# Reshaping a nanobody against maltose O-acetyltransferase

The target was maltose O-acetyltransferase from Streptococcus mitis.

Target sequence: MISEYQKMIAGEVYRPSDPELRALAQASRQKQSAFNKEEDPLKWAEIIKDWFGSTGQNLYINPRLVVNYGVNIHLGENFYSNWNLTMLDVCPIRIGDNAMIGPNCQFLTPLHPLDPQERNSASLLLSEIISGLEEVSLSFLE

Starting nanobody, numbered sequentially along the chain: DVQLQESGGGLVQAGGSLRLSCAASGSISDFEAMGWWRQAPGKEREFVARIMRNGNTYLADSVKGRFTISIDSAENTLALQMNRLKPEDTAVYYCFADRNERYWGQGTQVTVSS

Here is the predicted structure of the unmutated complex.
């Protein structure tokens, strides 16, 4: 049987109201809030490493950070990002080694149809891009 | 095909502890995630806990602070440590493992008496 999590990351129709997905989303909101409130730069990478699907070493991300889940984000070695990074990781986001991301960059996975009864929960269907995007190399299979 | 076997269920008094185990055929490192759902009589299945390949854990609000999910790589088993058990924790507990799809164990009964 395929789970709602597996449907979500595969870009298929899924139910965001699934109890497991709600637990993942709630954990992400808590991690995101903690990261964005943390003033000690030495603790920023620790929060990300305890949150994202995978990372390399020498990680540096400047707050503010906005993500959907975090667990679907996979970063390579020596990842650097300036302020206001947005990563909408309903589907997996994979970024290779030595990425240097400028301010106000957005990484947006494809939005996919929600279950029709969930459609009127506009926050799930209105994940829109408002700011510019810096070019980044993404490895889908590597 | 993936085979999952739960063990460790039983009868326990409220306030007590139990440790559930789930043994998998093949290497646990091959799964993206493992975890537990439960189903009480007359109720829908309820998410309990999930552990990702990277070791990150996620628990339902109803069990946070009381339950701990872990993987023992040496024994190739998933564990659920359940402390401060309450009668409302009474359910059949199902292990799951995610790879190409979600695989389920057959369940183990946990009964918490008043």
């Amino acid at each position: 049987m395929i789970s709602e999590y597996q449907k979500m990351i595969a870009g298929e129709v899924y139910r965001p109201s699934d109890p497991e997905l709600r637990a993942l989303a709630q954990a992400s909101r808590q991690k995101q809030s903690a990261f964005n409130k943390e003033e000690d730069p030495l603790k920023w990478a620790e929060i990300i490493k305890d949150w994202f699907g995978s990372t390399g070493q020498n990680l540096y991300i400047n707050p503010r950070l906005v993500v959907n889940y975090g667990v679907n984000i996979h970063l390579g070695e020596n990842f650097y990002s300036n302020w206001n990074l947005t990563m909408l990781d309903v589907c997996p986001i994979r970024i290779g080694d030595n990425a240097m991301i400028g301010p106000n960059c957005q990484f947006l996975t494809p939005l996919h149809p929600l279950d029709p009864q969930e459609r009127n929960s506009a926050s799930l269907l209105l994940s829109e891009i408002i700011s510019g995007l810096e070019e980044v190399s993404l490895s889908f299979l590597e | 095909d993936v085979q999952l076997q739960e063990s460790g269920g039983g009868l326990v008094q409220a306030g007590g502890s139990l440790r559930l185990s789930c043994a998998a055929s093949g290497s646990i490192s091959d799964f993206e995630a493992m975890g537990w759902w439960r189903q009480a009589p007359g109720k829908e299945r309820e998410f309990v806990a999930r552990i990702m390949r990277n070791g990150n854990t996620y628990l339902a609000d109803s069990v946070k602070g009381r339950f701990t999910i872990s993987i023992d790589s040496a024994e190739n088993t998933l564990a659920l440590q359940m402390n401060r058990l309450k009668p409302e924790d009474t359910a059949v507990y199902y292990c799951f493992a995610d790879r190409n799809e979600r695989y389920w164990g057959q369940g183990t009964q946990v009964t918490v008496s008043s």

All structures and binding effects here were computed rather than measured, and they may be mistaken.

## Round 1: Asp98→Thr

Asp98→Thr, in the nanobody's CDR3 loop, came out far behind the parent sequence in the prediction. Asp98 had sat close to the target's Glu20, so removing a negative charge might have eased repulsion. Instead, the variant could not be placed reliably on the target, which the contacts did not explain. Asp98 stayed.

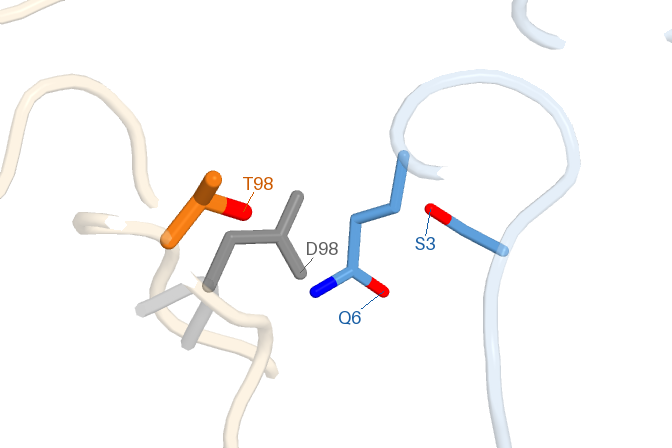
Asp98→Thr beside target Ser3 and Gln6, with the old side chain in gray, the new one in orange and target residues in blue. Dashes in these pictures mark polar contacts in a single prediction; the discussion ignores those that don't recur across predictions.

## Round 2: Arg50→Ala

With Arg50→Ala in CDR2, predicted affinity was much lower. The arginine had rested against target Tyr5 and Glu20 and formed a salt bridge with the latter. Alanine has neither the reach nor the charge for that, which probably explains why no convincing complex emerged. The mutation was dropped.

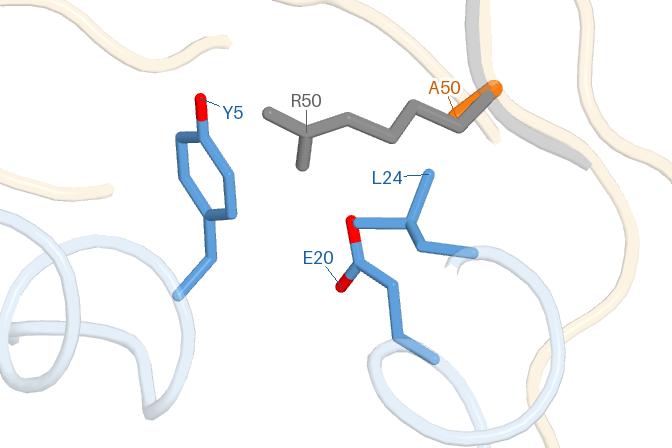
Arg50→Ala overlaid on the parent's pose, with target Tyr5, Glu20 and Leu24.

## Round 3: Arg102→Lys

The predicted effect of Arg102→Lys in CDR3 was strongly negative. Arg102 had formed a salt bridge with target Glu20 and lain against Ser3, while its backbone hydrogen-bonded to the target's Met1 backbone and Gln6. Lysine kept the charge, yet the binding mode became uncertain, suggesting that arginine's length or flat guanidinium group mattered too. Arg102 was retained.

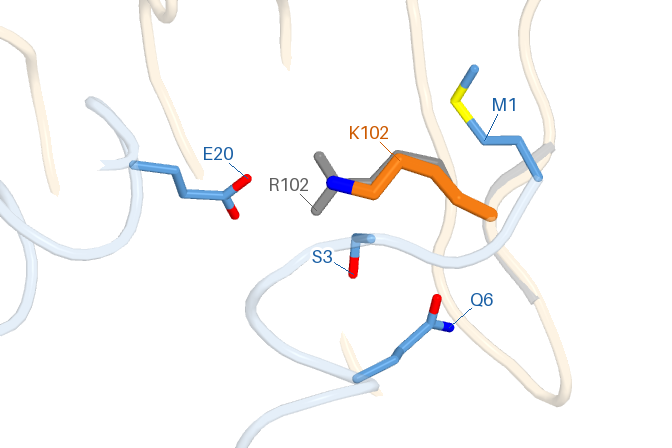
Arg102→Lys overlaid on the parent's pose, with target Met1, Ser3, Gln6 and Glu20.

## Round 4: Asn56→His

Asn56→His in CDR2 came out ahead in the prediction. Asparagine had hydrogen-bonded to the backbone of target Asp50. Histidine bonded to the backbone of target Lys49 instead and also packed against Asp50 and Trp51, so its ring plausibly offered this helix end a broader surface while remaining polar.

Elsewhere, nanobody Lys64 gained a hydrogen bond to target Gln30, while those from nanobody Asn54 to target Phe52 and from nanobody Arg102 to target Gln6 disappeared. His56 joined the parent sequence.

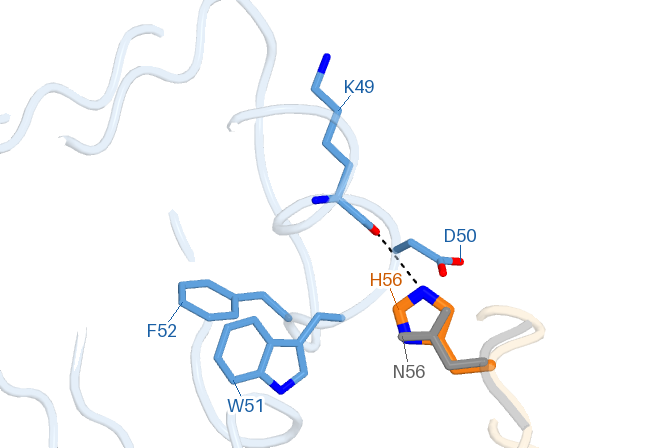
Asn56→His beside target Lys49, Asp50, Trp51 and Phe52.

## Round 5: Tyr58→Asp

Predicted affinity was lower after Tyr58→Asp in CDR2. The tyrosine had covered a hydrophobic patch formed by target Leu24, Ala27 and Val71. A short, charged side chain is costly to bury on such a surface, a likely reason the variant lacked a dependable pose. Tyr58 stayed.

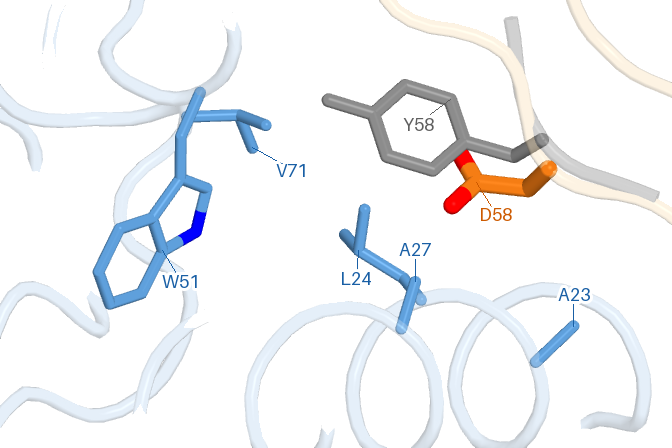
Tyr58→Asp among target Ala23, Leu24, Ala27, Trp51 and Val71.

## Round 6: Arg99→Leu

Arg99→Leu in CDR3 had a large negative predicted effect and was discarded. Arg99 had hydrogen-bonded to target Gln6 through its backbone, which leucine could in principle also do. The contacts therefore did not explain why the complex became uncertain, though altered loop shape or charge might have contributed.

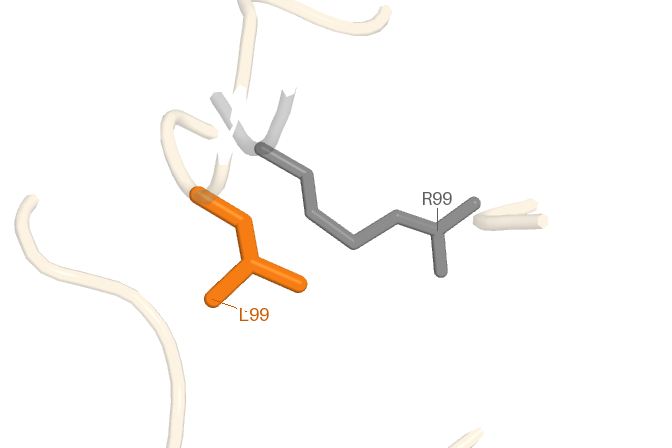
Arg99→Leu, with no target residue close enough to be drawn.

## Round 7: Asp98→Thr

Asp98→Thr, now in the parent sequence carrying His56, again fell far behind in the prediction. Here Asp98 had only grazed target Ser3 and Gln6, yet threonine left the nanobody without a reliable placement. Light contact did not make the position freely replaceable, and the parent sequence was kept.

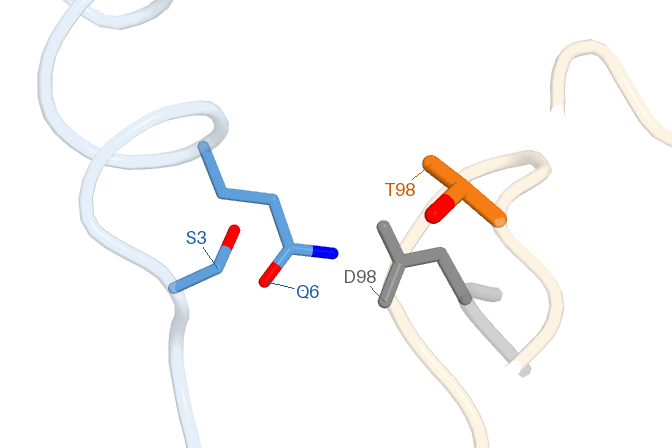
Asp98→Thr near target Ser3 and Gln6.

## Round 8: His56→Gly

His56→Gly sharply lowered predicted affinity. Glycine removed the side chain that had leaned on target Asp50 and Trp51 and bonded to the Lys49 backbone, and it may also have loosened CDR2. No well-defined pose remained, so histidine was retained.

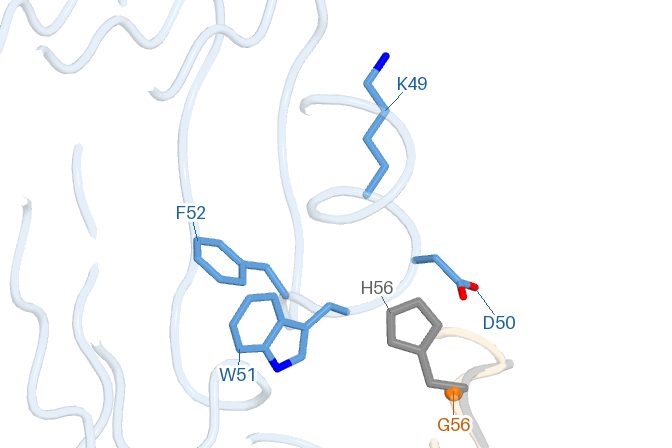
His56→Gly overlaid on the parent's pose, with target Lys49, Asp50, Trp51 and Phe52.

## Round 9: Asp98→Asn

For Asp98→Asn, the predicted effect was strongly negative. Asparagine is about the size of the aspartate that had skimmed target Ser3 and Gln6, but it gave no trustworthy complex. Together with the threonine results, this hinted that the negative charge was useful here. The parent sequence stood.

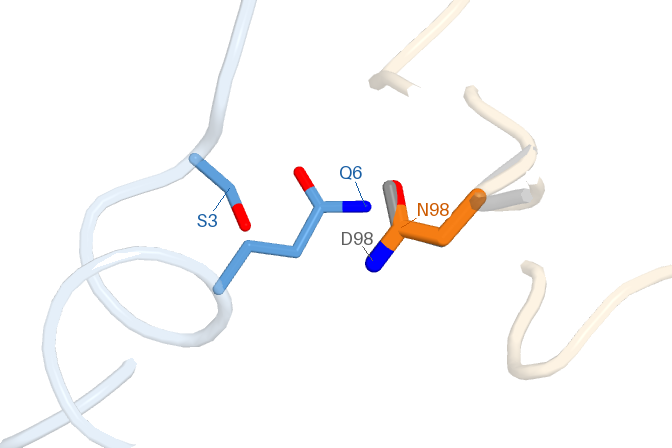
Asp98→Asn overlaid on the parent's pose, with target Ser3 and Gln6.

## Round 10: His56→Tyr and Asp98→Tyr

Made together, His56→Tyr and Asp98→Tyr came out far behind in the prediction. One replaced the histidine lying against target Asp50 and Trp51, and the other put a bulky, neutral ring in place of the acid near target Ser3 and Gln6. The resulting pose was uncertain, and neither mutation could be blamed individually. Both were dropped.

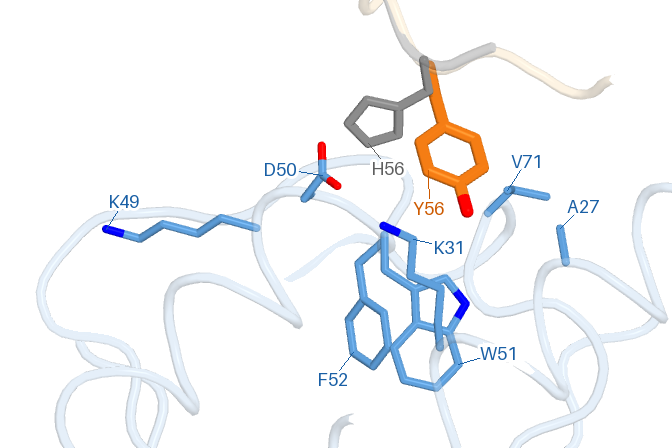
His56→Tyr overlaid on the parent's pose, with target residues including Lys49, Asp50, Trp51 and Phe52.

## Round 11: Asp98→Glu

With Asp98→Glu, predicted affinity was much higher. Where aspartate had only brushed the target, glutamate hydrogen-bonded to Ser3 and packed against Gln6, although its charge lay near target Glu20. The extra methylene apparently supplied reach while preserving the acid that threonine, asparagine and tyrosine lacked.

Nanobody Trp37 also gained a hydrogen bond to target Glu20, and nanobody Met52 took over from Tyr58 against target Val71. The bond between nanobody Lys64 and target Gln30 was lost. Glu98 was carried forward alongside His56.

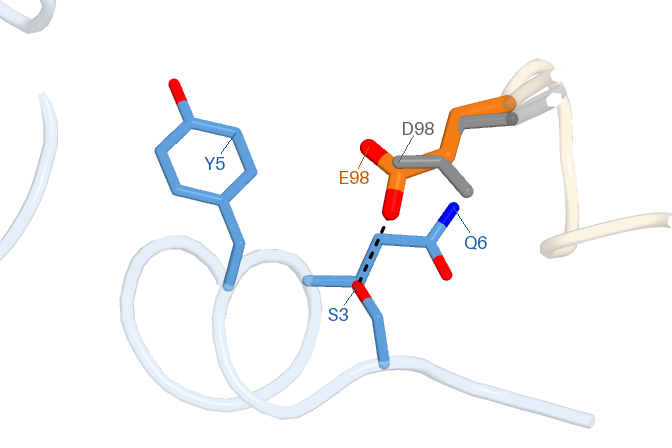
Asp98→Glu beside target Ser3, Tyr5 and Gln6.

## Round 12: Leu59→Pro

Leu59→Pro in CDR2 put the design far behind the new parent sequence in the prediction. Both residues made only glancing contact with target Ala23. The losses appeared in CDR3, where Glu101 no longer hydrogen-bonded to the target's Met1 backbone and Arg102 no longer rested on target Ser3. Proline may have shifted how the nanobody sat. The variant was set aside.

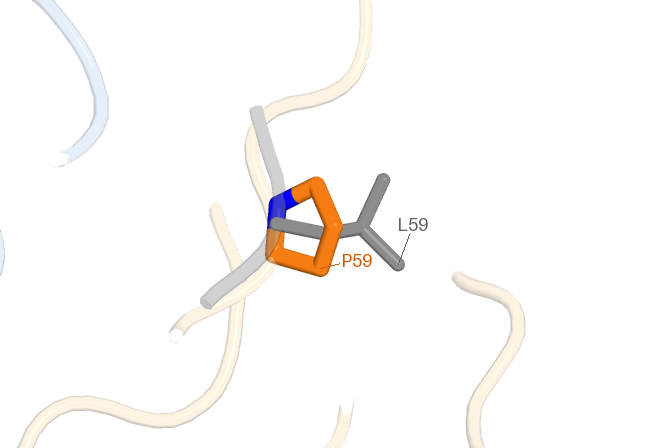
Leu59→Pro, with no target residue near enough to be shown.

## Round 13: Arg102→Ser

Predicted affinity dropped steeply with Arg102→Ser. Small, neutral serine could not reproduce arginine's salt bridge to target Glu20 and offered less surface to target Ser3, and no credible binding mode was found. As with lysine, the result pointed to a need for arginine itself, which stayed.

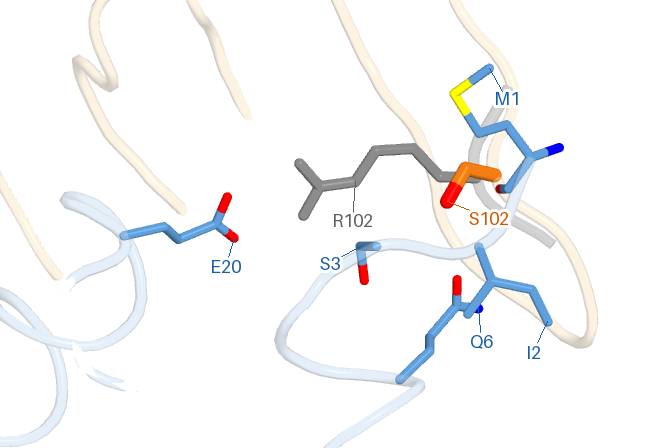
Arg102→Ser overlaid on the parent's pose, with target Met1, Ile2, Ser3, Gln6 and Glu20.

## Round 14: Phe96→Pro

Phe96→Pro in CDR3 left predicted affinity about level. Phenylalanine had only just reached target Glu20, and proline made no lasting target contact. Nanobody Trp37 traded its hydrogen bond to Glu20 for packing against it. With no clear gain, the parent sequence was unchanged.

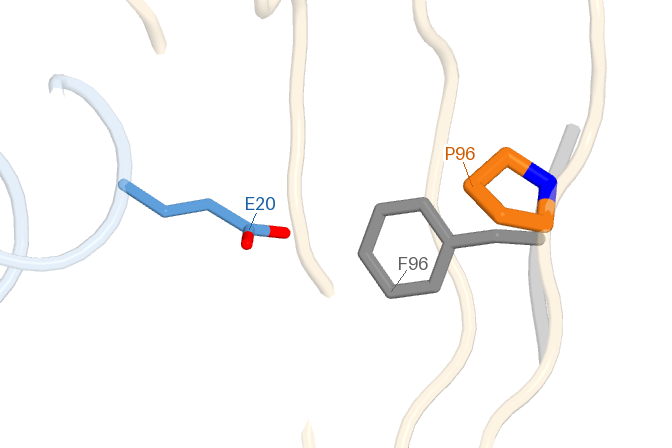
Phe96→Pro near target Glu20.

## Round 15: Phe96→Ser

Phe96→Ser had a strongly negative predicted effect and was not kept. The pose became unreliable, but losing the faint contact with target Glu20 seemed an unlikely cause, since proline had lost it too. Perhaps the base of CDR3 tolerated a nonpolar ring better than a small, polar residue.

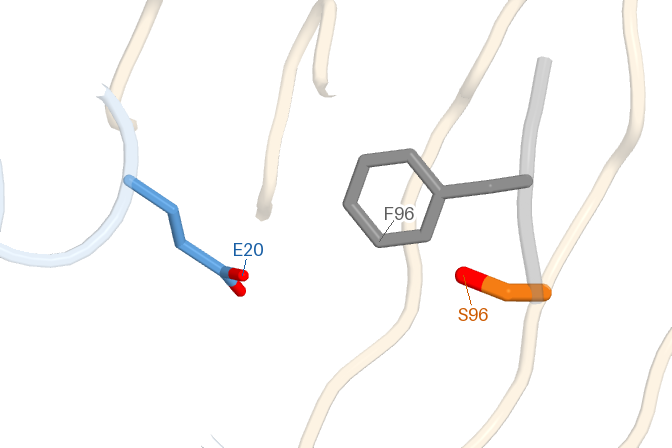
Phe96→Ser near target Glu20.

## Round 16: Leu59→Pro and Phe96→Pro

Combining Leu59→Pro with Phe96→Pro brought the design out ahead in the prediction. Pro59 grazed target Ala23 as leucine had, while Pro96 gave up phenylalanine's slight contact with target Glu20. Nanobody Trp37 again switched from hydrogen bonding to packing against Glu20, and nanobody Arg50 stopped packing there but kept its salt bridge.

These contacts did not explain the gain. Separately, Pro59 had been strongly unfavorable and Pro96 neutral, so the benefit belonged to the pair, possibly through a joint effect on backbone shape. Both were kept.

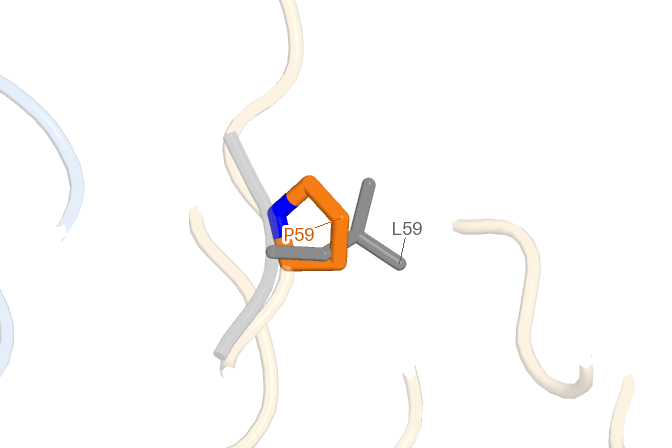
Leu59→Pro from the paired mutations, with no target residue close enough to be drawn.

## What the predictions favored

The best design carried Asn56→His, Leu59→Pro, Phe96→Pro and Asp98→Glu. Its predicted affinity was much higher than the starting nanobody's, and its interface was modelled with confidence.

Final sequence: DVQLQESGGGLVQAGGSLRLSCAASGSISDFEAMGWWRQAPGKEREFVARIMRNGHTYPADSVKGRFTISIDSAENTLALQMNRLKPEDTAVYYCPAERNERYWGQGTQVTVSS

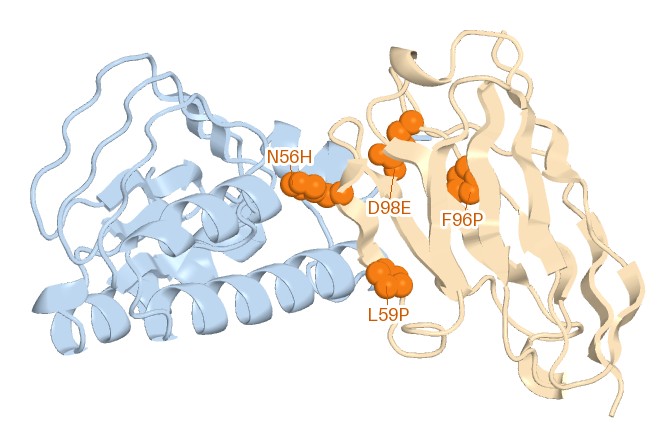
The whole final complex, with the target in pale blue, the nanobody in pale orange and side chains that differ from the start as orange spheres.

Around the target's Glu20, the predictions favored arginines at nanobody positions 50 and 102 for salt bridges, with the framework aromatics Trp37 and Phe47 packed alongside. At the target's N-terminus, they favored glutamate at nanobody position 98, long enough to reach Ser3 and Gln6. Hydrogen bonds from nanobody Arg99 to target Gln6, and from nanobody Glu101 and Arg102 to target Met1, completed that region.

In CDR2, the preference was for histidine at 56 against target Asp50 and Trp51, and tyrosine at 58 over the hydrophobic target residues Leu24 and Ala27. Prolines at nanobody positions 59 and 96 helped only together.

The predictions argued against replacing the nanobody's arginines at 50, 99 or 102, even with lysine at 102. They also disfavored the neutral residues tried at 98, glycine at 56, aspartate at 58, serine at 96, and proline at 59 without its partner.